A binder to this site on a Porphyromonas peptidyl-prolyl cis-trans isomerase had to satisfy two kinds of chemistry at once. A hollow lined with aromatic side chains offered nonpolar surface to bury, while the loops and strand edges around it exposed charges and backbone groups that would need partners once water was displaced. The binder was a nanobody. All structures and binding effects described here were predicted by computation, and none was measured in a laboratory.

The target sequence was: MKLYRTLSAAALLLAAVHTHSWAQTATTTEGKKVTAEQASYALGTMVGRSIEETLKGAPGGKNLDKAIILKSITEYFSGNSQLSPEDAGNQLNSYFETAQKAEAEARKAEGEKFLAENAKKKGVKVTESGLQYKILVEGKGIKPTVEDTVQVHYRGRLIDGTEFDSSYSHGEPIKFSPLQVIPGWTEGLCLLRKGTKAELYIPASLAYGDRGAGNKIPPHSVLIFEIEMLDVIKGEPIPVSDISKVDDKGAAPKADSKEAKATSKTKLKKK

The starting nanobody was: QVQLVESGGGLVQPGRSLRLSCAASGYTKTFAYMAWYRQAPGKQRELVASIASPDSTDYADSVKGRFTISRDNGKNTVYLQMNSLKPEDTAVYYCNVILLDYWGQGTQVTVSS

Co-folded model of the target and the binder:
């Protein structure tokens, strides 16, 4: 369980207070400083926002009851708390760990169900790797190889429809080597002729697997990409006479750094 | 072919600042979703900060309020401003375009008195 947060409500409250400058005088009503009553209400407002943000972000947080949270805060201040801070922290950590595990297992199961159902849909093809794709508009240009540069527009979503990345949001397409992306893209892009519009449905094993990526792609995510293949720019061919024994798999090699002094010819081969 | 080159690391005292840069070359202009990760010795690589289009940023809790991610699309560069550095921030820092399955050499940051 290496991807969950372990912050307690007490740690969040202390962090919020610590990061604010309480010494600064705020402009309020004419000639009056902020009163202790006003400051007390403001502190409560900031704590409430901090708790709400935690509940939205934490595993199982949306199932927590704000009324019970408020009741326990009141009991703490009254000296009537039902839990020591240590026991409360332990219960909360245990709840979040269990919820995180349940959410990860549910996401994995939902992803497997999605792919099984999607594979049956009209126009969806499944490759040997488990990658699925659907051609929406067939292009008439060349197919890229891993040695080429491609230019695409794309939109990436989770299976629940949440968008995590889009070239349209930047207002321009991107250019890159198919070797420089997740395995599902490496395979999927090489299936698409220039001019093609397609959807890729990428199992987590061909994307970010158990670790996820960034703050928007949780563990075990199936990814859905809408792709427009706008251009295929032929790469420099690798002379066949220099490839003596290296491509027994035919797999795309990693891009090398430009720091190679001698031109060692990369032993890439395409059929 | 896209390459990412990190720079700006070094040895600094606690409480000081560093600014890391990640320059993309062989790439025409922008990537939509970029991040800084770090890896301390013997630990797994962890997310530090991310920036998505247009200016949606997010941070690990351990760096909120101290670190700021930004970008300059005119120079095809992503920055990590690191203020109030602590010994716990000692790590190799990597930038990553989320779509890329490529990690450069990174840049070492060492915070020691």
């Amino acid at each position: 369980m290496k991807l969950y947060r372990t912050l307690s409500a007490a740690a969040l409250l202390l962090a919020a207070v610590h990061t604010h400058s309480w010494a600064q005088t705020a402009t309020t009503t004419e000639g009056k400083k902020v009163t202790a009553e006003q400051a007390s209400y403001a502190l409560g407002t900031m704590v409430g926002r901090s708790i709400e943000e935690t509940l939205k972000g934490a595993p199982g947080g949306k199932n927590l009851d704000k009324a019970i949270i408020l009741k326990s805060i009141t009991e703490y201040f009254s000296g009537n708390s039902q839990l020591s801070p240590e026991d409360a922290g332990n219960q909360l950590n245990s709840y979040f760990e269990t919820a995180q595990k349940a959410e990860a297992e549910a996401r994995k199961a939902e992803g497997e169900k999605f792919l099984a159902e999607n594979a049956k849909k009209k126009g969806v093809k499944v490759t040997e790797s488990g990658l699925q794709y659907k051609i929406l508009v067939e292009g008439k240009g060349i197919k890229p190889t891993v040695e080429d540069t491609v230019q695409v527009h794309y939109r990436g979503r989770l299976i629940d429809g949440t968008e995590f990345d889009s070239s349209y949001s930047h207002g321009e397409p991107i250019k890159f080597s198919p070797l420089q992306v997740i395995p599902g893209w490496t395979e999927g892009l090489c299936l698409l002729r220039k001019g093609t519009k397609a959807e890729l449905y990428i199992p987590a094993s061909l994307a970010y697997g158990d670790r996820g990526a960034g703050n928007k792609i949780p563990p075990h995510s199936v990814l859905i990409f809408e792709i427009e293949m706008l251009d295929v720019i032929k790469g420099e061919p690798i002379p066949v006479s220099d490839i003596s024994k290296v491509d027994d798999k035919g797999a795309a090699p990693k891009a090398d750094s430009k720091e190679a002094k001698a031109t060692s010819k990369t032993k890439l081969k395409k059929k | 072919q896209v390459q990412l080159v990190e720079s700006g690391g070094g040895l600094v005292q606690p409480g000081r600042s560093l600014r890391l840069s990640c320059a993309a070359s062989g790439y025409t202009k922008t990537f939509a979703y970029m991040a800084w990760y770090r890896q301390a010795p013997g630990k797994q690589r962890e997310l530090v900060a991310s920036i998505a289009s247009p200016d949606s940023t997010d941070y690990a809790d351990s760096v909120k309020g101290r670190f700021t991610i930004s970008r300059d699309n005119g120079k095809n560069t992503v920055y990590l401003q690191m203020n109030s550095l602590k010994p716990e921030d000692t790590a190799v820092y990597y930038c990553n375009v989320i779509l890329l399955d490529y990690w450069g050499q990174g840049t070492q940051v060492t915070v020691s008195s």

Residues are numbered sequentially along each chain, not by an antibody convention. In the starting model, the binder's CDR3 placed Leu99 among the target's Tyr154, Trp185 and Phe225. CDR1 lay along the target's His170 and Lys175, while CDR2 and nearby framework residues met its Gly214 and Asn215. Each design was made from the best so far, the incumbent, and compared with it.

Taken on its own, T30D was predicted to disfavor binding strongly. The binder's Thr30 had rested against the target's His170, but with aspartate the complex could not be modelled reliably. A short, charged side chain is costly to remove from water, and the target's nearby Glu172 may have repelled it. The starting design remained the incumbent.

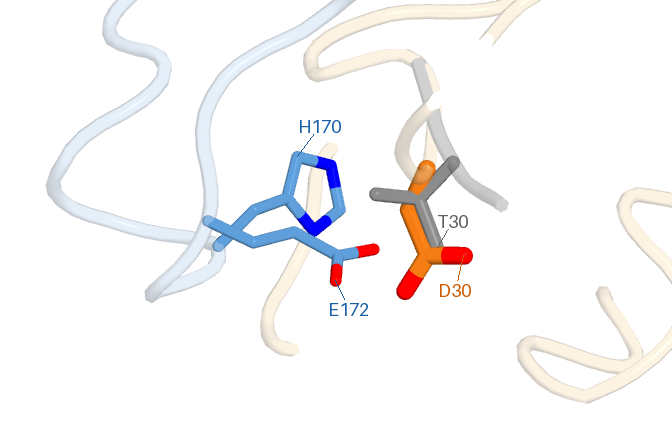
T30D laid onto the earlier pose near the target's His170 and Glu172, with the old side chain gray, the new one orange and target residues blue. The close-ups each come from a single predicted structure, whose polar contacts are dashed; the text counts only contacts that most of the models share.

With S53L/L99R, the binder was expected to grip the target far worse, and no dependable pose emerged. Its Ser53 had hydrogen-bonded to the backbone of the target's Ser169 and leaned on His170, and its Leu99 had occupied the aromatic hollow. Leucine cannot make serine's side-chain hydrogen bond, and arginine would bring a charge into nonpolar surroundings. Either could have caused the loss, and both were dropped.

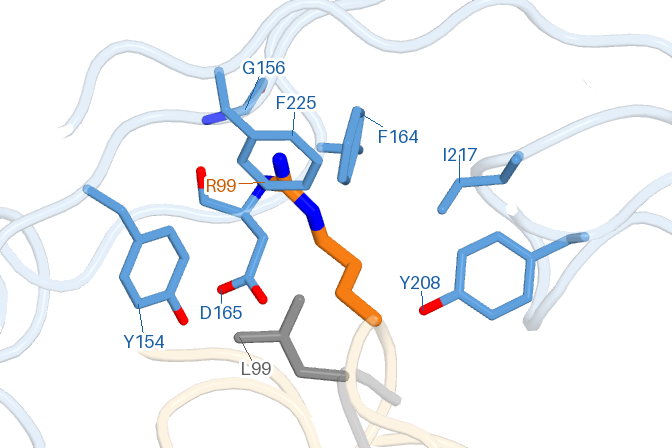
L99R laid onto the earlier pose, among target residues including Tyr154, Phe164, Tyr208 and Phe225.

Relative to the incumbent, Y27D/D101I greatly weakened the predicted association, leaving the binder's placement uncertain. Its Tyr27 had lain against the target's Lys175, and its Asp101 had shared a backbone hydrogen bond with the target's Gln180. Aspartate might seem a natural partner for lysine, but it gave up a broad ring surface, while the branched isoleucine may have disturbed CDR3. The two effects could not be separated.

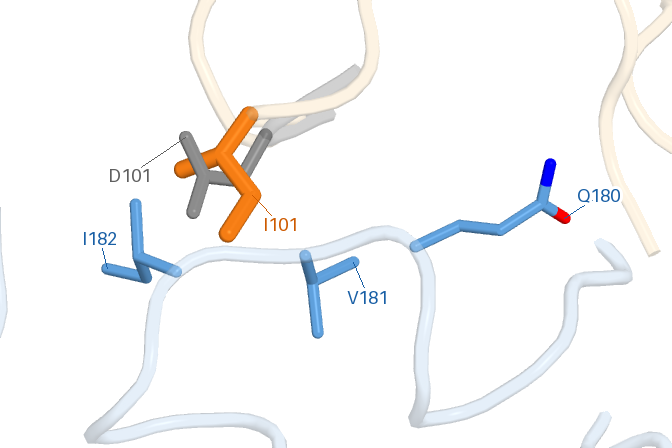
D101I laid onto the earlier pose beside the target's Gln180, Val181 and Ile182.

K29G/T30H came out ahead of the incumbent in predicted binding and replaced it. The binder's His30 met the target's His170 as threonine had, and Gly29 brushed Glu172, Pro173 and Ile174, where lysine had grazed only Glu172. The pose shifted, and the binder's Ala32 lost its packing on His170. In exchange, its Thr28 formed a backbone hydrogen bond with the target's Lys175, Tyr27 reached Phe176, and Val2 settled against Gln180. Glycine's flexibility may have let CDR1 lie along the target strand, although neither mutation was tested alone.

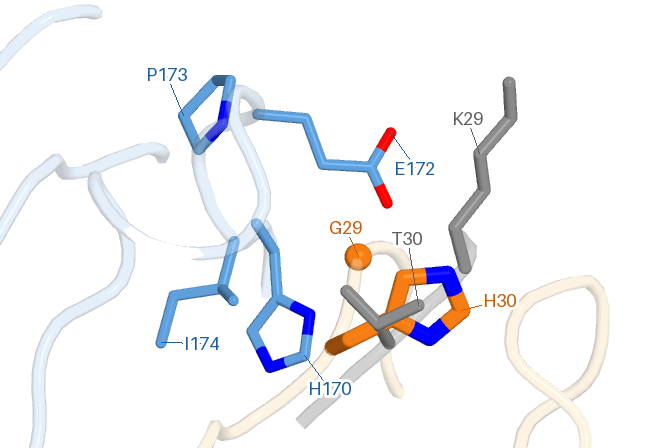
K29G/T30H beside the target's His170, Glu172, Pro173 and Ile174.

By itself, Y33M appeared neutral for predicted binding. The binder's Tyr33 had packed against the target's Asp165, Gly214 and Lys216 and hydrogen-bonded to Asp165, Asn215 and Lys216. Methionine made none of those bonds but lay against Phe164, Asp165 and Lys216, in a shifted pose that parted the binder's Phe31 from the target's Tyr154. Nonpolar packing could apparently stand in for the polar network here. The incumbent kept its tyrosine.

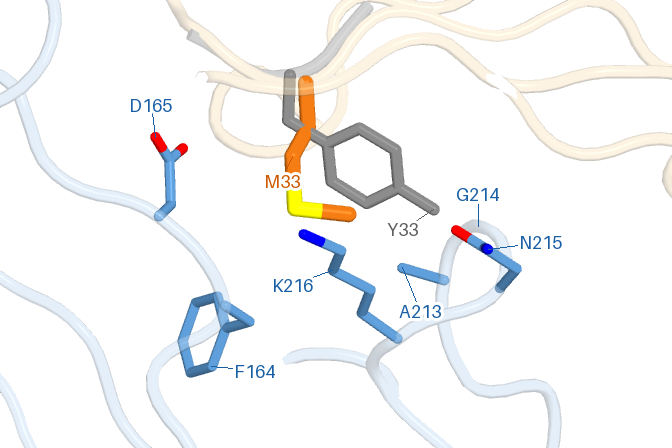
Y33M near the target's Phe164, Asp165, Asn215 and Lys216.

With L100G, the modelled grip was far worse, and no trustworthy pose was found. The binder's Leu100 had only skimmed the target's Gln180 and Val181, so its contacts did not explain so large a loss. Glycine may have loosened the short CDR3 that held Leu99 in the hollow. Leu100 stayed.

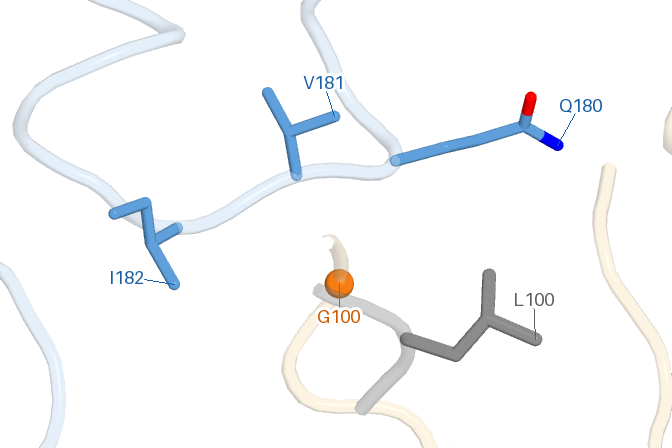
L100G beside the target's Gln180, Val181 and Ile182.

Compared with the incumbent, T28Q/H30M strengthened the predicted association, and both mutations were carried forward. The binder's Gln28 kept the backbone hydrogen bond to the target's Lys175 and added packing against that residue, while Met30 took over the contact with His170 in a shifted pose. Longer, flexible side chains may have covered this surface more fully, but the gain belonged to the pair.

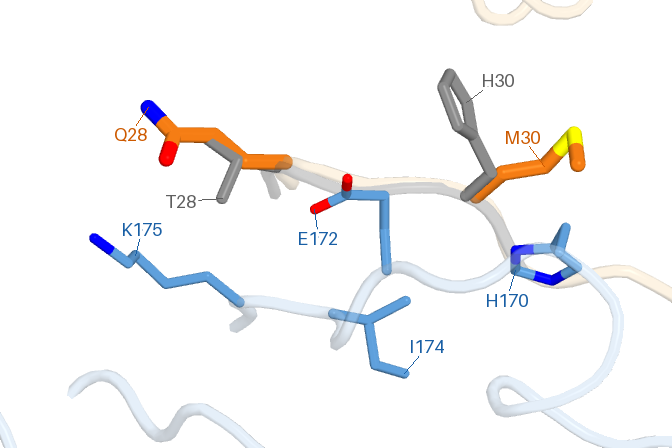
T28Q/H30M near the target's His170, Glu172, Ile174 and Lys175.

M30N/S56W fell far behind the incumbent in computed binding. The binder's Asn30 still touched the target's His170, and Trp56 packed against Lys216, which serine had hardly reached. The binder's Arg71 even gained a hydrogen bond to His170, though its Tyr27 lost the target's Phe176. The added contacts evidently did not pay for what was given up, perhaps methionine's nonpolar surface or the Tyr27 packing. Neither mutation was kept.

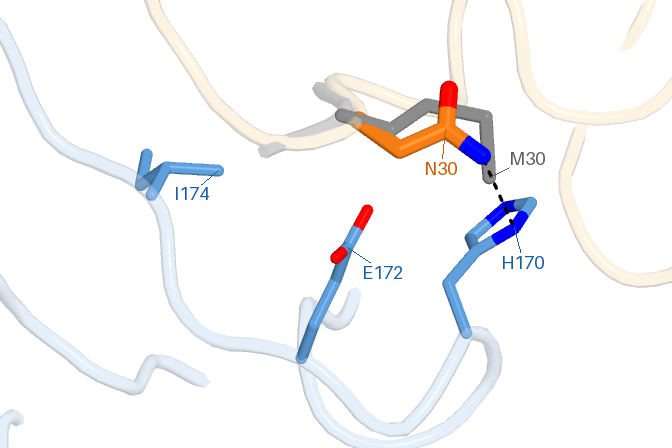
M30N beside the target's His170, Glu172 and Ile174.

As a single mutation, S50E was predicted to favor binding, and this design became the incumbent. The binder's Ser50 had hydrogen-bonded to the target's Asn215. Glutamate bonded to that residue's backbone and also packed against it, while the pose shifted and the binder's Asp58 lost its own packing there. The longer side chain plausibly brought a good acceptor to a backbone NH, with the target's neighboring Lys216 making a negative charge easier to accommodate.

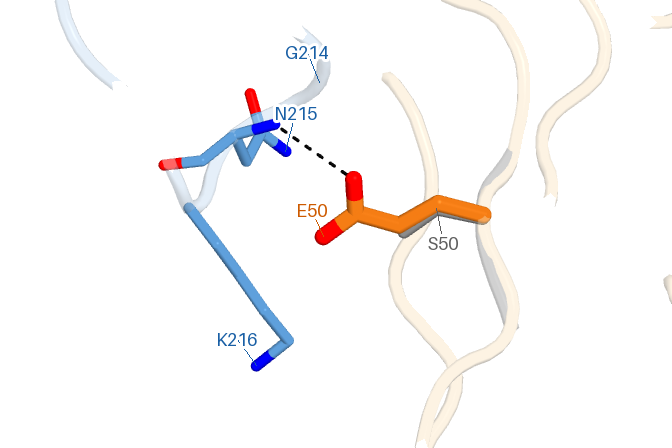
S50E near the target's Gly214, Asn215 and Lys216, with the old binder laid onto the new pose.

With Y33K/P54R, the binder was predicted to hold the target far less well, and the model settled on no credible arrangement. Its Tyr33 had been lying against the target's Phe164, Asp165, Lys216 and Ile217, with hydrogen bonds to the backbone of Asn215 and Lys216. Its Pro54 had just grazed His170. Since neutral methionine had been tolerated at 33, a positive charge beside Lys216 was a plausible culprit, but losing proline's restraint on CDR2 could also have mattered.

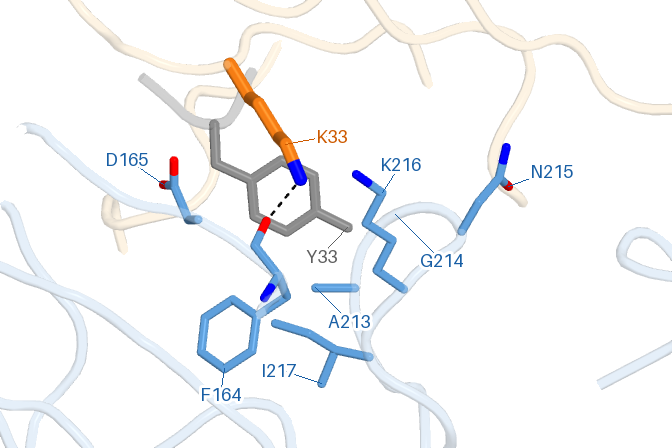
Y33K among target residues including Phe164, Asp165, Lys216 and Ile217.

Against the incumbent, I98P left the predicted association essentially unchanged and was not adopted. Like isoleucine, the binder's Pro98 packed on the target's Tyr208 and Ala213 and made a backbone hydrogen bond to Tyr208, presumably through its carbonyl, since proline has no NH. In the shifted pose, the binder's Ala32 and Tyr33 gained bonds to the target's Asp165, and Tyr33 traded a bond to the Asn215 backbone for one to Ala213. Meanwhile the binder's Tyr27 and Phe31 lost packing on the target's Ile174 and Phe176, respectively. The gains and losses seemed to cancel.

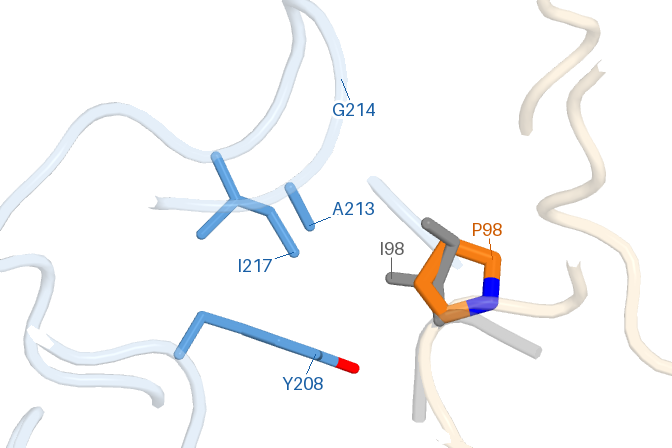
I98P near the target's Tyr208, Ala213, Gly214 and Ile217.

I98E/Y102F ranked far below the incumbent in predicted binding and gave no reliable pose. Glutamate put a charge where the binder's Ile98 had lain against the target's Tyr208 and Ala213, whereas phenylalanine merely removed a hydroxyl from the binder's Tyr102, which had scarcely met Gln180. Burying the charge was the likelier cause, though this design did not isolate it.

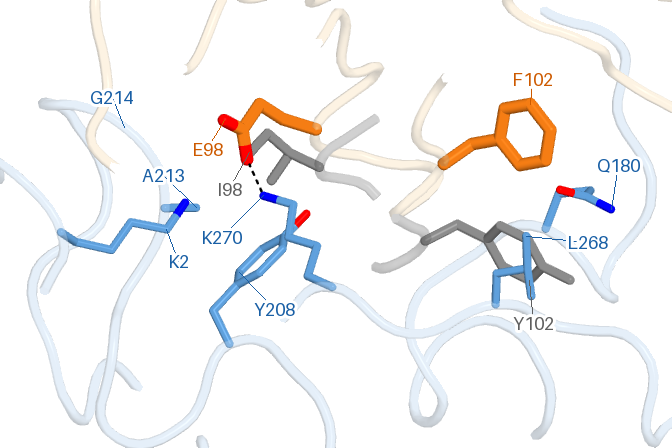
I98E/Y102F with target residues including Gln180, Tyr208, Ala213 and Gly214.

Taken together, Y33R/Y102R appeared to disfavor predicted binding heavily. The binder's Arg33 hydrogen-bonded to the backbone of the target's Phe164 and packed on Phe164, Asp165 and Lys216, but it lost tyrosine's loop hydrogen bonds and sat close to the like charge of Lys216. Arg102 touched Gln180 as lightly as tyrosine had. The pose moved, adding a backbone bond from the binder's Met30 to His170 and contacts from its Tyr37 to the target's Leu3, but costing Tyr27 and Phe31 packing on Ile174, Tyr154 and Phe176. Repulsion at 33 would fit the earlier lysine design, although both carried a second mutation.

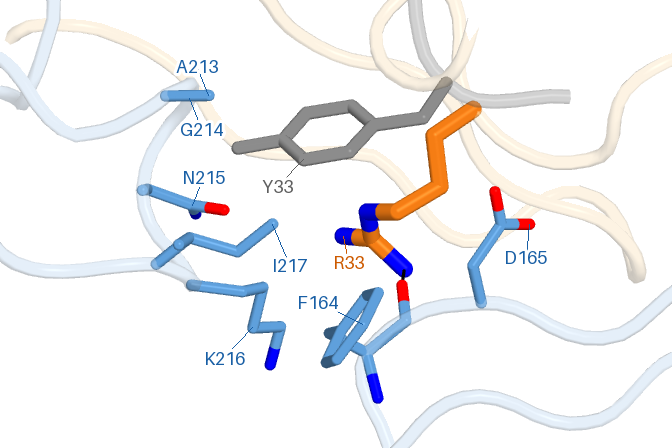
Y33R among target residues including Phe164, Asp165, Asn215 and Lys216.

With G26V, the binder's predicted grip was worse. Its Gly26 had lightly touched the target's Ile238 and Pro239, yet valine made no lasting contact. As the pose shifted, the binder's Tyr27 left Ile174, Phe31 left Tyr154, and Ser53 lost a hydrogen bond to the target's Ser169. The damage lay elsewhere along the interface, suggesting that glycine helped set the shape of CDR1.

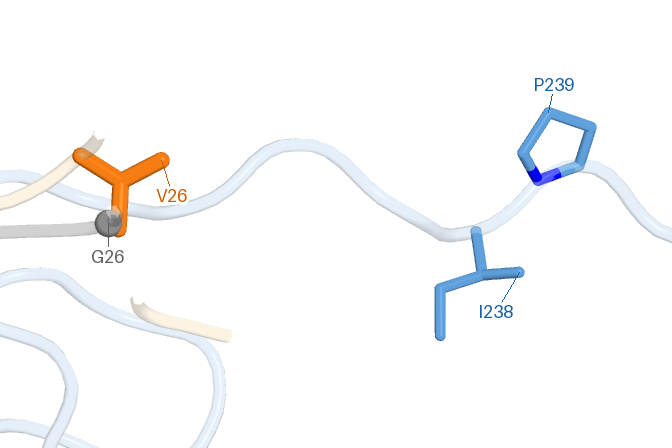
G26V near the target's Ile238 and Pro239.

Relative to the same incumbent, G26Y weakened the modelled association. Tyrosine found no steady partner on the target, the pose shifted, and the binder's Tyr27 again lost the target's Ile174. That a large aromatic fared like a small branched residue pointed toward a backbone conformation easier for glycine to adopt.

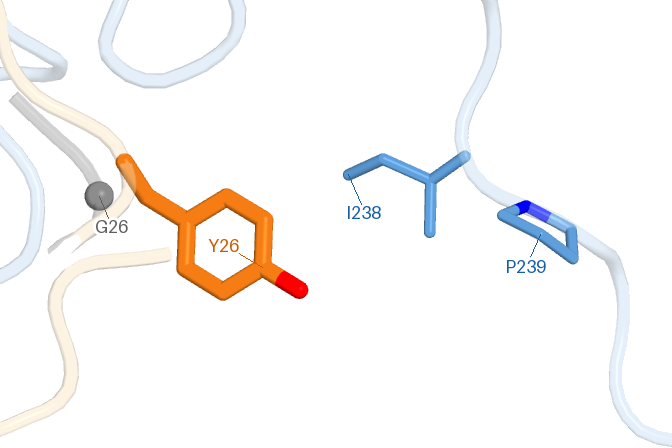
G26Y near the target's Ile238 and Pro239.

G26K/Y102F was computed to bind worse than the incumbent. The binder's Lys26 made no persistent target contact, although in the altered pose its Phe102 packed on the target's Gln180 and its Leu99 gained a backbone hydrogen bond to Tyr208. The result was consistent with a cost for replacing Gly26, and it left the effect of Phe102 alone unknown.

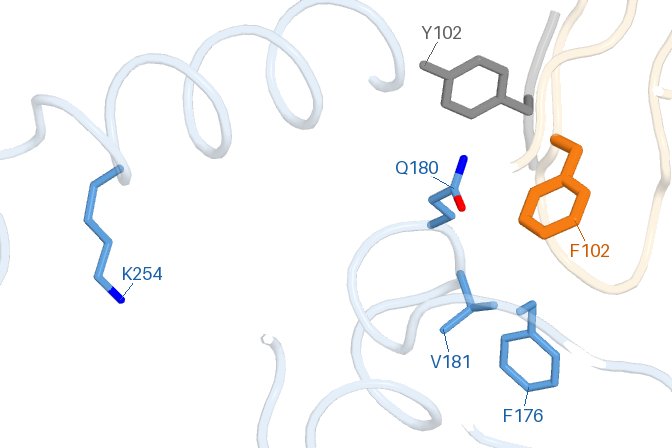
Y102F near the target's Phe176, Gln180, Val181 and Lys254.

In combination, M30D/E50S was predicted to disfavor binding severely, with no convincing pose. It removed the binder's Met30 from the target's His170 and withdrew Glu50 from Asn215. Returning to serine undid an earlier gain, but Ser50 had supported well-defined poses before. Asp30, already very damaging alone in the starting design, was therefore the stronger suspect.

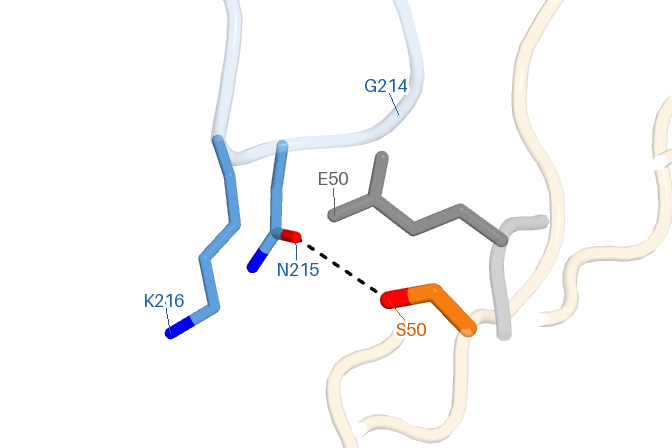
E50S beside the target's Gly214, Asn215 and Lys216.

The best design overall was the one reached with S50E, which carried T28Q/K29G/T30M/S50E relative to the start. Its predicted binding was far better than the starting nanobody's, and its interface was modelled with confidence.

Its sequence was: QVQLVESGGGLVQPGRSLRLSCAASGYQGMFAYMAWYRQAPGKQRELVAEIASPDSTDYADSVKGRFTISRDNGKNTVYLQMNSLKPEDTAVYYCNVILLDYWGQGTQVTVSS

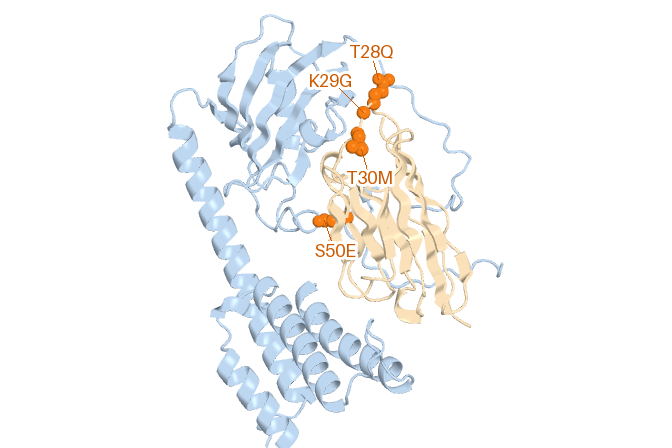
The whole final complex, with the target pale blue, the binder pale orange and side chains that differ from the start shown as orange spheres.

The predictions favored a nonpolar center, with the binder's Leu99 among the target's Tyr154, Ile182, Trp185 and Phe225, isoleucine or proline at 98 against Tyr208, and Leu100 retained beside them. In CDR1 they favored glycine at 26 and the aromatic Tyr27 and Phe31 over the target's Ile174 and Phe176. The best combination also had Gln28 paired with the target's Lys175, glycine at 29 and methionine at 30 against His170. At the target's loop around Asn215 and Lys216, they favored a neutral, bulky residue at binder position 33, either tyrosine or methionine, and glutamate at 50 to reach the backbone.

The clearest things to avoid, by these predictions, were aspartate at 30, glycine at 100 and added side chains at 26. Positive charge at 33 and charge at 27, 98 or 99 also looked unfavorable, though that evidence came only from paired mutations.